Interviewer: What is the starting design, and how does it sit on its target?

Designer: It is a 118-residue nanobody paired with the flagellar export chaperone FliS from Domibacillus, and it has no reliably predicted position on that protein. Every structure and outcome here is a model's computed view of the interface, and none is a laboratory measurement.

Interviewer: The target sequence is: MNRKQAREMYVQNAIATASPVEMASLLLQESIKCMKKAKVSMEGSNRFEQNLHLKRAQQCIMEIVPFLNEKTKEGQSVSIVYRRINAMLVEANVKSDLVLIDEAERMVSSLYQAWQDSRKPQ

The nanobody starts as: QVQLVETGGGLVQPGGSLKLSCAASGSIFSLPKMGWYRQAPGKQRELVATMNLLGSIKSEDSVKGRFTISRDNAKNTVYLQMNSLKPEDTAVYYCNARDDVTGPTDYWGQGTQVTVSS

Modelled complex:
């Protein structure tokens, strides 16, 4: 098992044993890391690595959606944010668009902050 | 740039209801915090209610149980349902959106007048 494989296994195990808030936080952090790697790959014209990192970022984002309470209008509205980010990452990958990745990263960072705030009383 | 447009204000009798809407347009599709502030004549602008991307709400104690904030992220719109209106709710209501992630940037609407009188 190489170092990359060991790291990916550690992250997946942490997600599998986490509370919903911890799970969302870990997935959003991993997505941000993958978006940063994708930007580096895109700047270096490495389309293979660009695609790998953006697909991993998308996977992390979309793994959160099943845990949202979509029986309510509020939960449906929240899930739209994740789906919108996924669509932005798809478009960014197709067009090799750094600006779209920056916008997606900004939205993910906003979600991450919102999850952190939910850990605090009130 | 981001523009916020409020609608739904007006004149209403005590005990009546109004629903305010604020639609965001521009280059941002999901703003981290959206909400409502109000300013009565001669008073400071005060928080009414805000909601983050996850639906977590902060609201001023005097409006709890009477005002309900909601968002529709598909439309980039935040709403304020105001019930059991009182004369002291008379104010200009401002939509606010705040982006604390990339820098401290507040976006404000131009305001909509709500007047509660017999």
């Amino acid at each position: 098992m190489n170092r990359k494989q060991a790291r990916e296994m550690y992250v997946q195990n942490a997600i599998a044993t986490a509370s919903p808030v911890e799970m969302a936080s870990l997935l959003l952090q991993e997505s941000i890391k993958c978006m940063k790697k994708a930007k580096v790959s895109m700047e270096g014209s490495n389309r293979f690595e660009q695609n790998l990192h953006l697909k991993r970022a998308q996977q992390c984002i979309m793994e959160i959606v099943p845990f949202l309470n979509e029986k309510t209008k509020e939960g449906q509205s929240v899930s739209i944010v994740y789906r919108r980010i996924n669509a932005m990452l798809v478009e960014a990958n197709v067009k090799s668009d750094l600006v779209l990745i920056d916008e997606a990263e900004r939205m993910v960072s906003s979600l991450y902050q919102a999850w952190q705030d939910s850990r605090k009383p009130q | 740039q981001v523009q916020l447009v409020e609608t739904g204000g007006g004149l209403v009798q005590p005990g009546g209801s109004l629903k305010l809407s604020c639609a965001a347009s521009g280059s941002i599709f999901s703003l981290p915090k959206m909400g409502w502030y109000r300013q009565a004549p001669g008073k400071q602008r005060e928080l009414v209610a805000t909601m983050n991307l996850l639906g977590s709400i902060k609201s001023e104690d005097s409006v709890k149980g009477r005002f309900t904030i909601s968002r529709d992220n598909a439309k980039n719109t935040v709403y304020l349902q105001m019930n059991s209106l009182k004369p002291e709710d008379t104010a200009v209501y401002y939509c606010n959106a705040r982006d604390d992630v990339t820098g401290p940037t507040d976006y404000w609407g131009q305001g909509t007048q709500v007047t509660v009188s017999s």

With residues numbered sequentially along each chain, what does Ser30→Leu do in the binder's CDR1?

Designer: It ranks worse than the start. A small hydroxyl gives way to a larger hydrophobic group, but neither design has a dependable placement, so contacts cannot explain the drop.

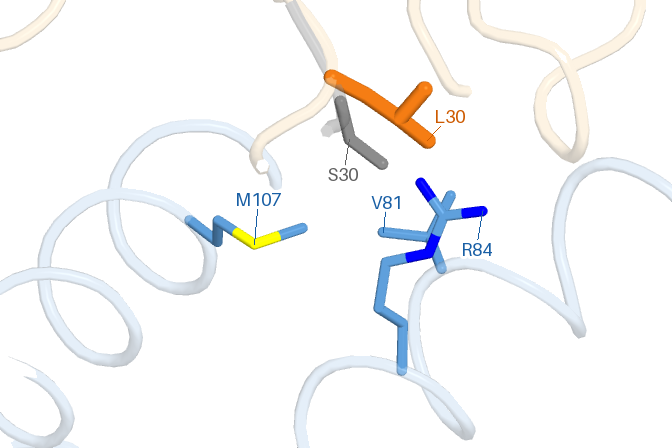
Ser30→Leu near target Val81, Arg84 and Met107, with the old side chain gray, the new one orange and target residues blue. Only one of the repeated predictions is pictured each time, with dashes for its possible hydrogen bonds; the text goes by what most predictions agree on, which may be fewer bonds.

Interviewer: And Val101→Ala, in CDR3?

Designer: Predicted binding is essentially unchanged. Trimming this side chain to a methyl leaves the binder's position just as uncertain, so the start remains the running best.

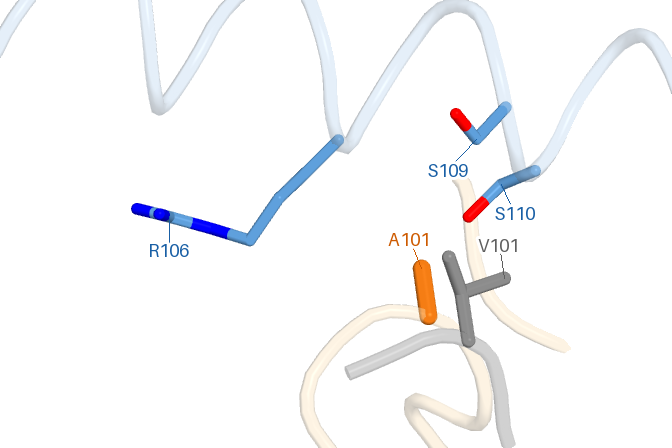
Val101→Ala with target Arg106, Ser109 and Ser110.

Interviewer: What about Leu54→Phe, in CDR2?

Designer: The predicted effect is negative. The residue stays hydrophobic while becoming larger and aromatic, and there is still no trustworthy interface from which to read a cause.

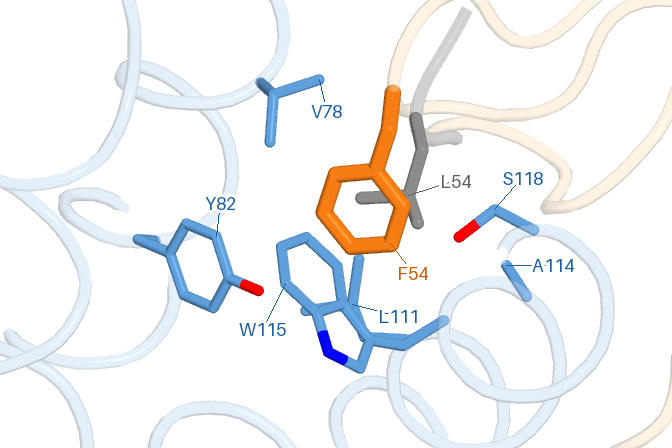
Leu54→Phe with target Val78, Tyr82, Leu111, Ala114 and Trp115.

Interviewer: How does Pro32→Leu fare, in CDR1?

Designer: That mutant is expected to be a weaker binder. Removing the proline ring frees the backbone, but with leucine there the nanobody still finds no definite site.

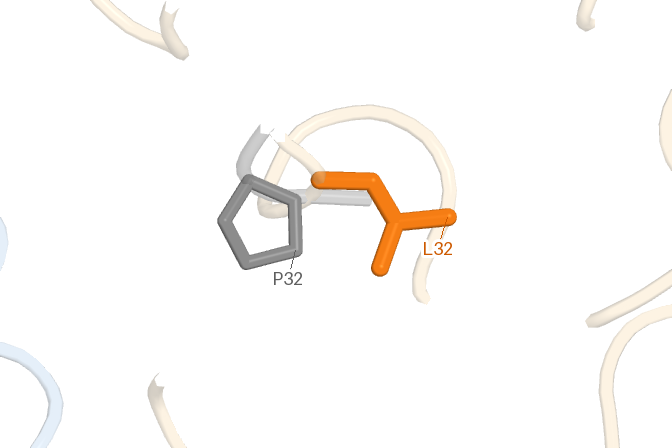
Pro32→Leu, with the old binder laid onto the new pose and no target residue close enough to draw.

Interviewer: And Asn52→Val, in CDR2?

Designer: It is predicted to diminish binding. Valine lacks asparagine's hydrogen-bonding amide, though with both placements uncertain I cannot point to a lost bond. The start stays the running best.

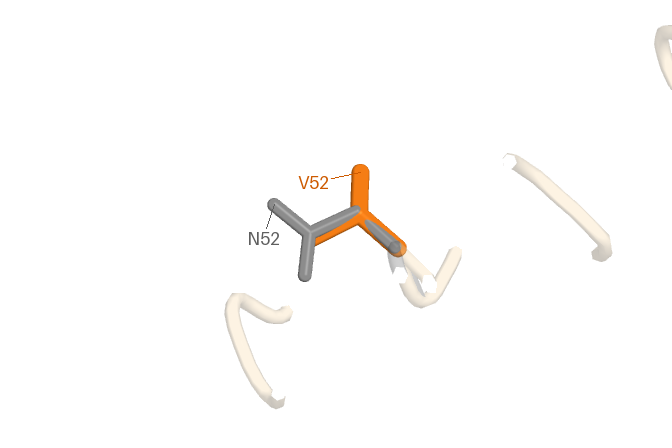
Asn52→Val, with the old binder laid onto the new pose and no target residue within drawing range.

Interviewer: What happens with Pro32→Asn?

Designer: Predicted binding is greatly improved, and this mutant becomes the running best. The nanobody now has a defined position, with its Asn32 resting against the target's helical Ala114. Leucine also removed the proline and ranked worse, so loop freedom alone is an unlikely explanation. I infer that a small, neutral, polar side chain suits this spot.

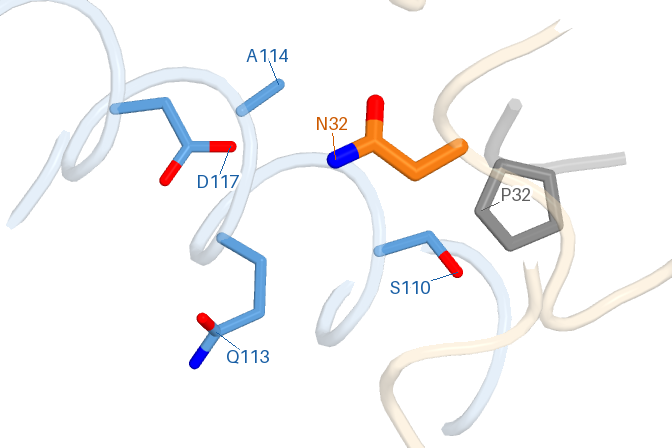
Pro32→Asn with target Ser110, Gln113, Ala114 and Asp117.

Interviewer: With Asn32 carried forward, what does Asn52→Arg do?

Designer: It ranks far worse than the running best. The binder's Asn52 only grazes target Ala114 and Asp117, yet with arginine the whole placement becomes uncertain. A positive charge near an aspartate looks attractive, but this long side chain may not fit.

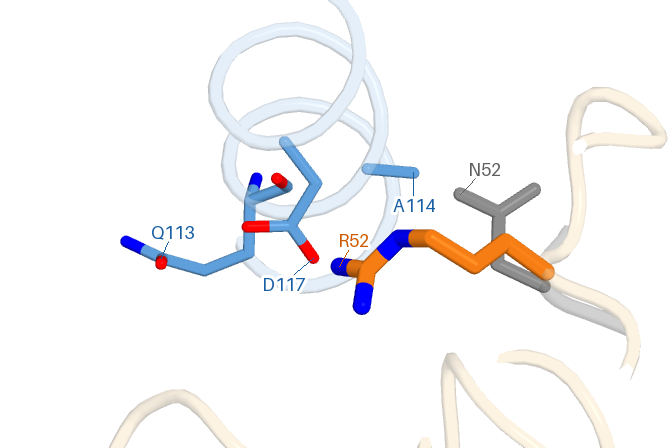
Asn52→Arg, laid onto the earlier design's pose, with target Gln113, Ala114 and Asp117.

Interviewer: And Asn52→His?

Designer: The predicted effect is strongly negative. The light contact with Ala114 and Asp117 gives way to an unresolved interface. Histidine can hydrogen-bond, so polarity alone seems insufficient. Together with valine and arginine, it suggests that asparagine's particular size and shape matter.

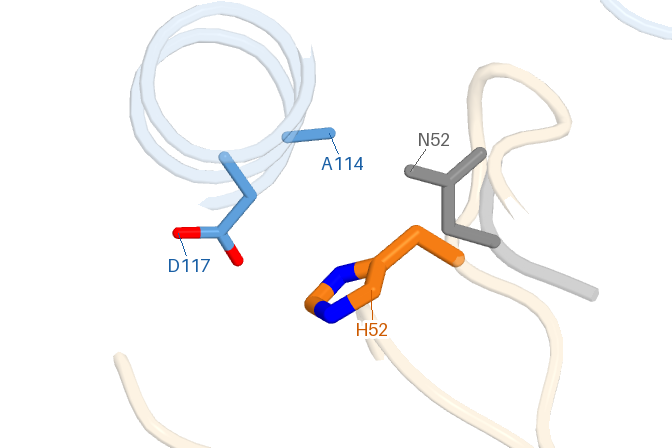
Asn52→His with target Ala114 and Asp117.

Interviewer: What about Phe29→Leu, in CDR1?

Designer: This is expected to be a much weaker binder. Phe29 lies against target Met88, Glu103 and Met107, while its backbone hydrogen-bonds to Ser110 and to the backbone of Met107. Leucine touches Arg84 and Met107 and keeps none of those bonds. The broad ring probably covers the methionine patch in a way that also holds the loop in register.

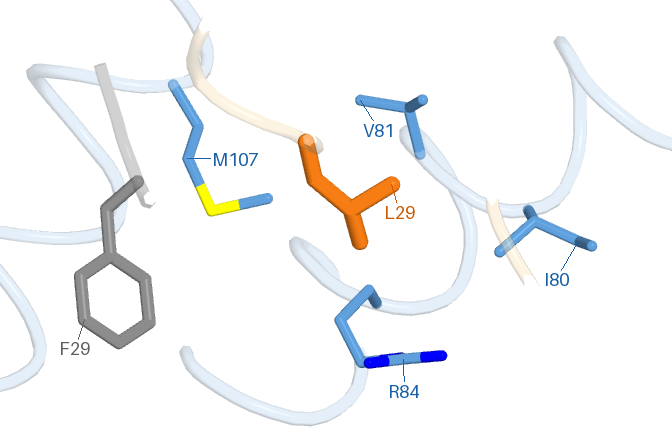
Phe29→Leu, with the old binder laid onto the new pose, near target Ile80, Val81, Arg84 and Met107.

Interviewer: How does Phe29→Tyr compare with the running best?

Designer: Predicted binding is about the same. Tyrosine keeps the contacts with Glu103 and Met107 and the backbone hydrogen bonds, though it no longer touches Met88. That supports the ring as the important feature. The hydroxyl brings no evident benefit, and Phe29 stays.

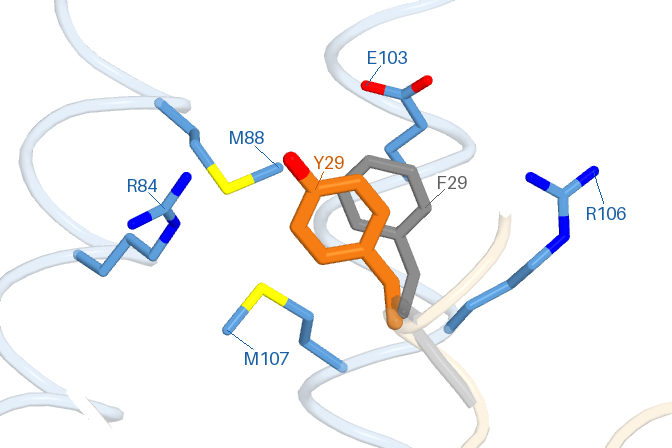
Phe29→Tyr with target Arg84, Met88, Glu103, Arg106 and Met107.

Interviewer: What does Leu53→Met do in CDR2?

Designer: It is predicted to diminish binding sharply. Leu53 nestles against target Ser110 and Leu111, whereas the methionine mutant has no reliable placement. Both side chains are hydrophobic, so the longer, more flexible one may simply match this surface less well.

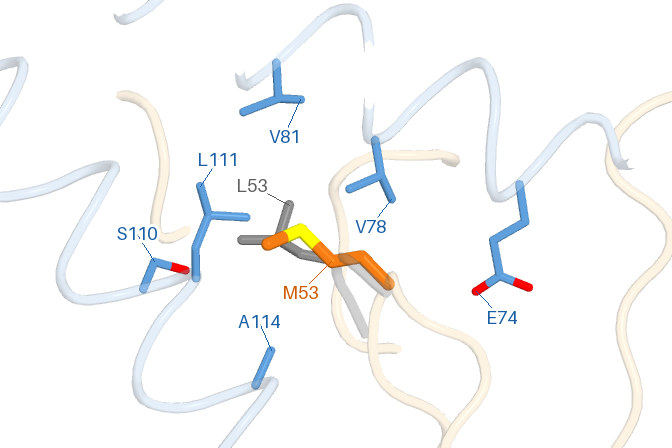
Leu53→Met with target Val78, Val81, Ser110, Leu111 and Ala114.

Interviewer: And Asn32→Glu?

Designer: Predicted binding is greatly reduced. Glutamate still touches Ala114 and also reaches Ser110, but it brings a negative charge close to target Asp117. Elsewhere, the binder's Phe29 loses its backbone hydrogen bond to Ser110, and its framework Asn73 loses its packing against Ser77. Repulsion plausibly nudges the binder out of place, which fits a preference for a small neutral amide here.

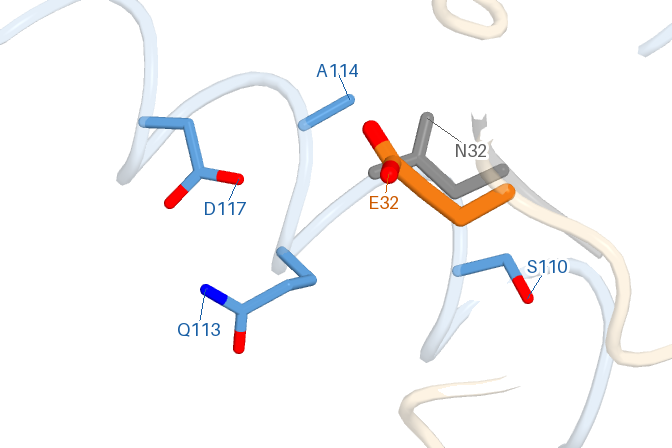
Asn32→Glu with target Ser110, Gln113, Ala114 and Asp117.

Interviewer: What about Leu54→Lys?

Designer: That mutant ranks far worse. Leu54 sits against target Ala114 and Trp115, and with lysine the model can no longer settle on a position. Burying a charge on that nonpolar patch is probably costly. Phenylalanine also ranked worse, albeit in the unplaced starting design, so size may matter too.

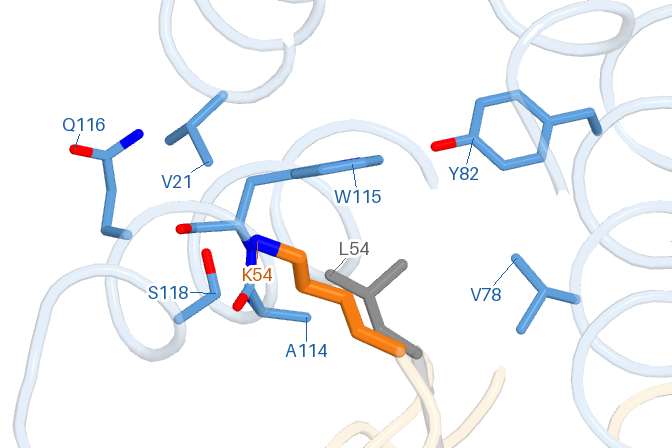
Leu54→Lys, laid onto the earlier design's pose, with target Val78, Tyr82, Ala114 and Trp115.

Interviewer: How does Ser30→Asp fare?

Designer: Its predicted effect is strongly negative. Ser30 hydrogen-bonds through its backbone to target Ser110. Aspartate instead forms a salt bridge with Arg84 and touches Met107, while the binder's neighboring Phe29 loses Met88, Glu103 and its backbone bond to Met107. The new ion pair apparently fails to make up for a disturbed aromatic anchor. Since leucine also ranked worse, this position may need to stay small.

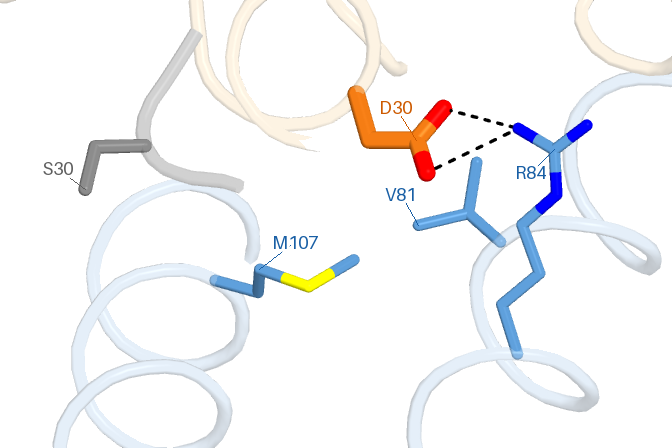
Ser30→Asp, with the old binder laid onto the new pose, near target Val81, Arg84 and Met107.

Interviewer: And Leu53→Ile?

Designer: It is expected to be a far weaker binder. Isoleucine keeps target Leu111 but trades Ser110 for Val81, and the binder's Phe29 loses its backbone bond to Ser110. Merely moving the branch point seems enough to shift the fit. As with methionine, I infer that leucine's shape is what this site prefers.

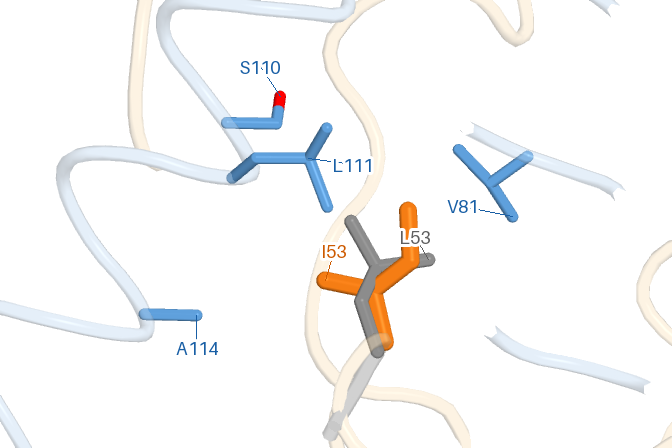
Leu53→Ile with target Val81, Ser110, Leu111 and Ala114.

Interviewer: What does Ser56→Leu do in CDR2?

Designer: It is predicted to boost binding, and it joins Asn32 in a new running best. Serine only brushes Gln122 in the target's tail, whereas leucine leans against the helical Asp117. The binder's Asn52 also gains hydrogen bonds to Asp117 and to the backbone of Ala114. Leucine cannot pair with a charge, but it may steady the loop and partly shield those bonds from water.

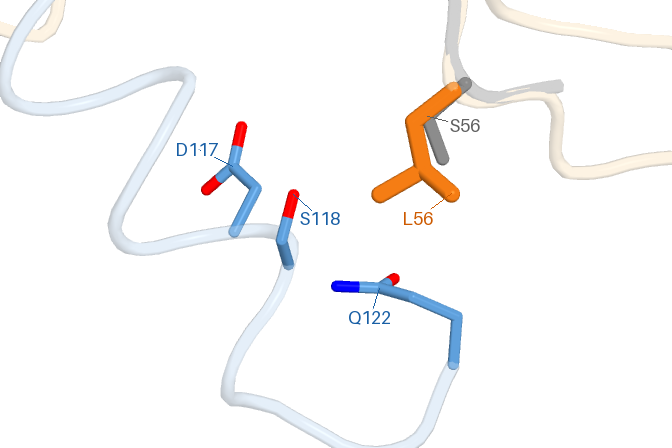
Ser56→Leu with target Asp117, Ser118 and Gln122.

Interviewer: On that background, what about Asn52→Asp?

Designer: Predicted binding is reduced, so Asn52 stays. Its hydrogen bonds to Ala114 and Asp117 vanish, and aspartate makes no stable contact with the target. The binder's Asn32 loses its contact with Ala114 and a hydrogen bond to Asp117, Leu56 lets go of Asp117, and the binder's Asp100 ends up near that same negative charge. Aspartate has asparagine's shape, but its side chain cannot donate hydrogen bonds and probably repels Asp117. All the replacements here point to a need for a compact, neutral donor.

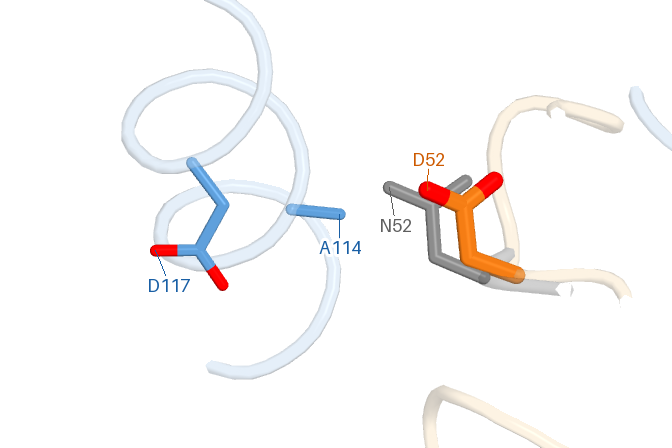
Asn52→Asp with target Ala114 and Asp117.

Interviewer: Which design comes out best overall?

Designer: The one with Pro32→Asn + Ser56→Leu. It ranks far better than the start, and its interface is predicted with confidence.

Its sequence is: QVQLVETGGGLVQPGGSLKLSCAASGSIFSLNKMGWYRQAPGKQRELVATMNLLGLIKSEDSVKGRFTISRDNAKNTVYLQMNSLKPEDTAVYYCNARDDVTGPTDYWGQGTQVTVSS

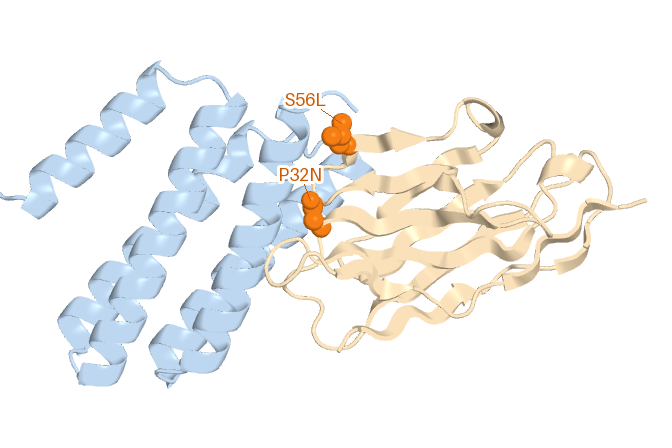
The whole final complex, with the target pale blue, the binder pale orange and the side chains that differ from the start as orange spheres.

Interviewer: So what does this target want from a binder?

Designer: The predictions favor a close fit along its mostly helical site. In CDR1, they favor an aromatic ring at binder position 29, phenylalanine or tyrosine, against target Met107 and Glu103, with a small serine at 30 and backbone hydrogen bonds to Ser110. In CDR2, they favor leucine at 53 against Ser110 and Leu111, and leucine at 54 against Ala114 and Trp115. Around target Asp117, they favor neutral asparagines at 32 and 52 as hydrogen-bond partners, with leucine at 56 alongside.

The binder's framework contributes too, with Arg71, Asn73 and Ala74 meeting the target stretch from Ser77 to Arg84, though no mutation tests them. Its Val101 touches target Ser109 and Ser110, but was changed only before the binder had a defined position, so its importance is open.

The predictions argue against negative charges near Asp117, bulkier residues at 30 or 52, lysine at 54, losing the ring at 29, and even conservative swaps at 53. They favor keeping the existing packing and backbone bonds over adding a salt bridge that disrupts them.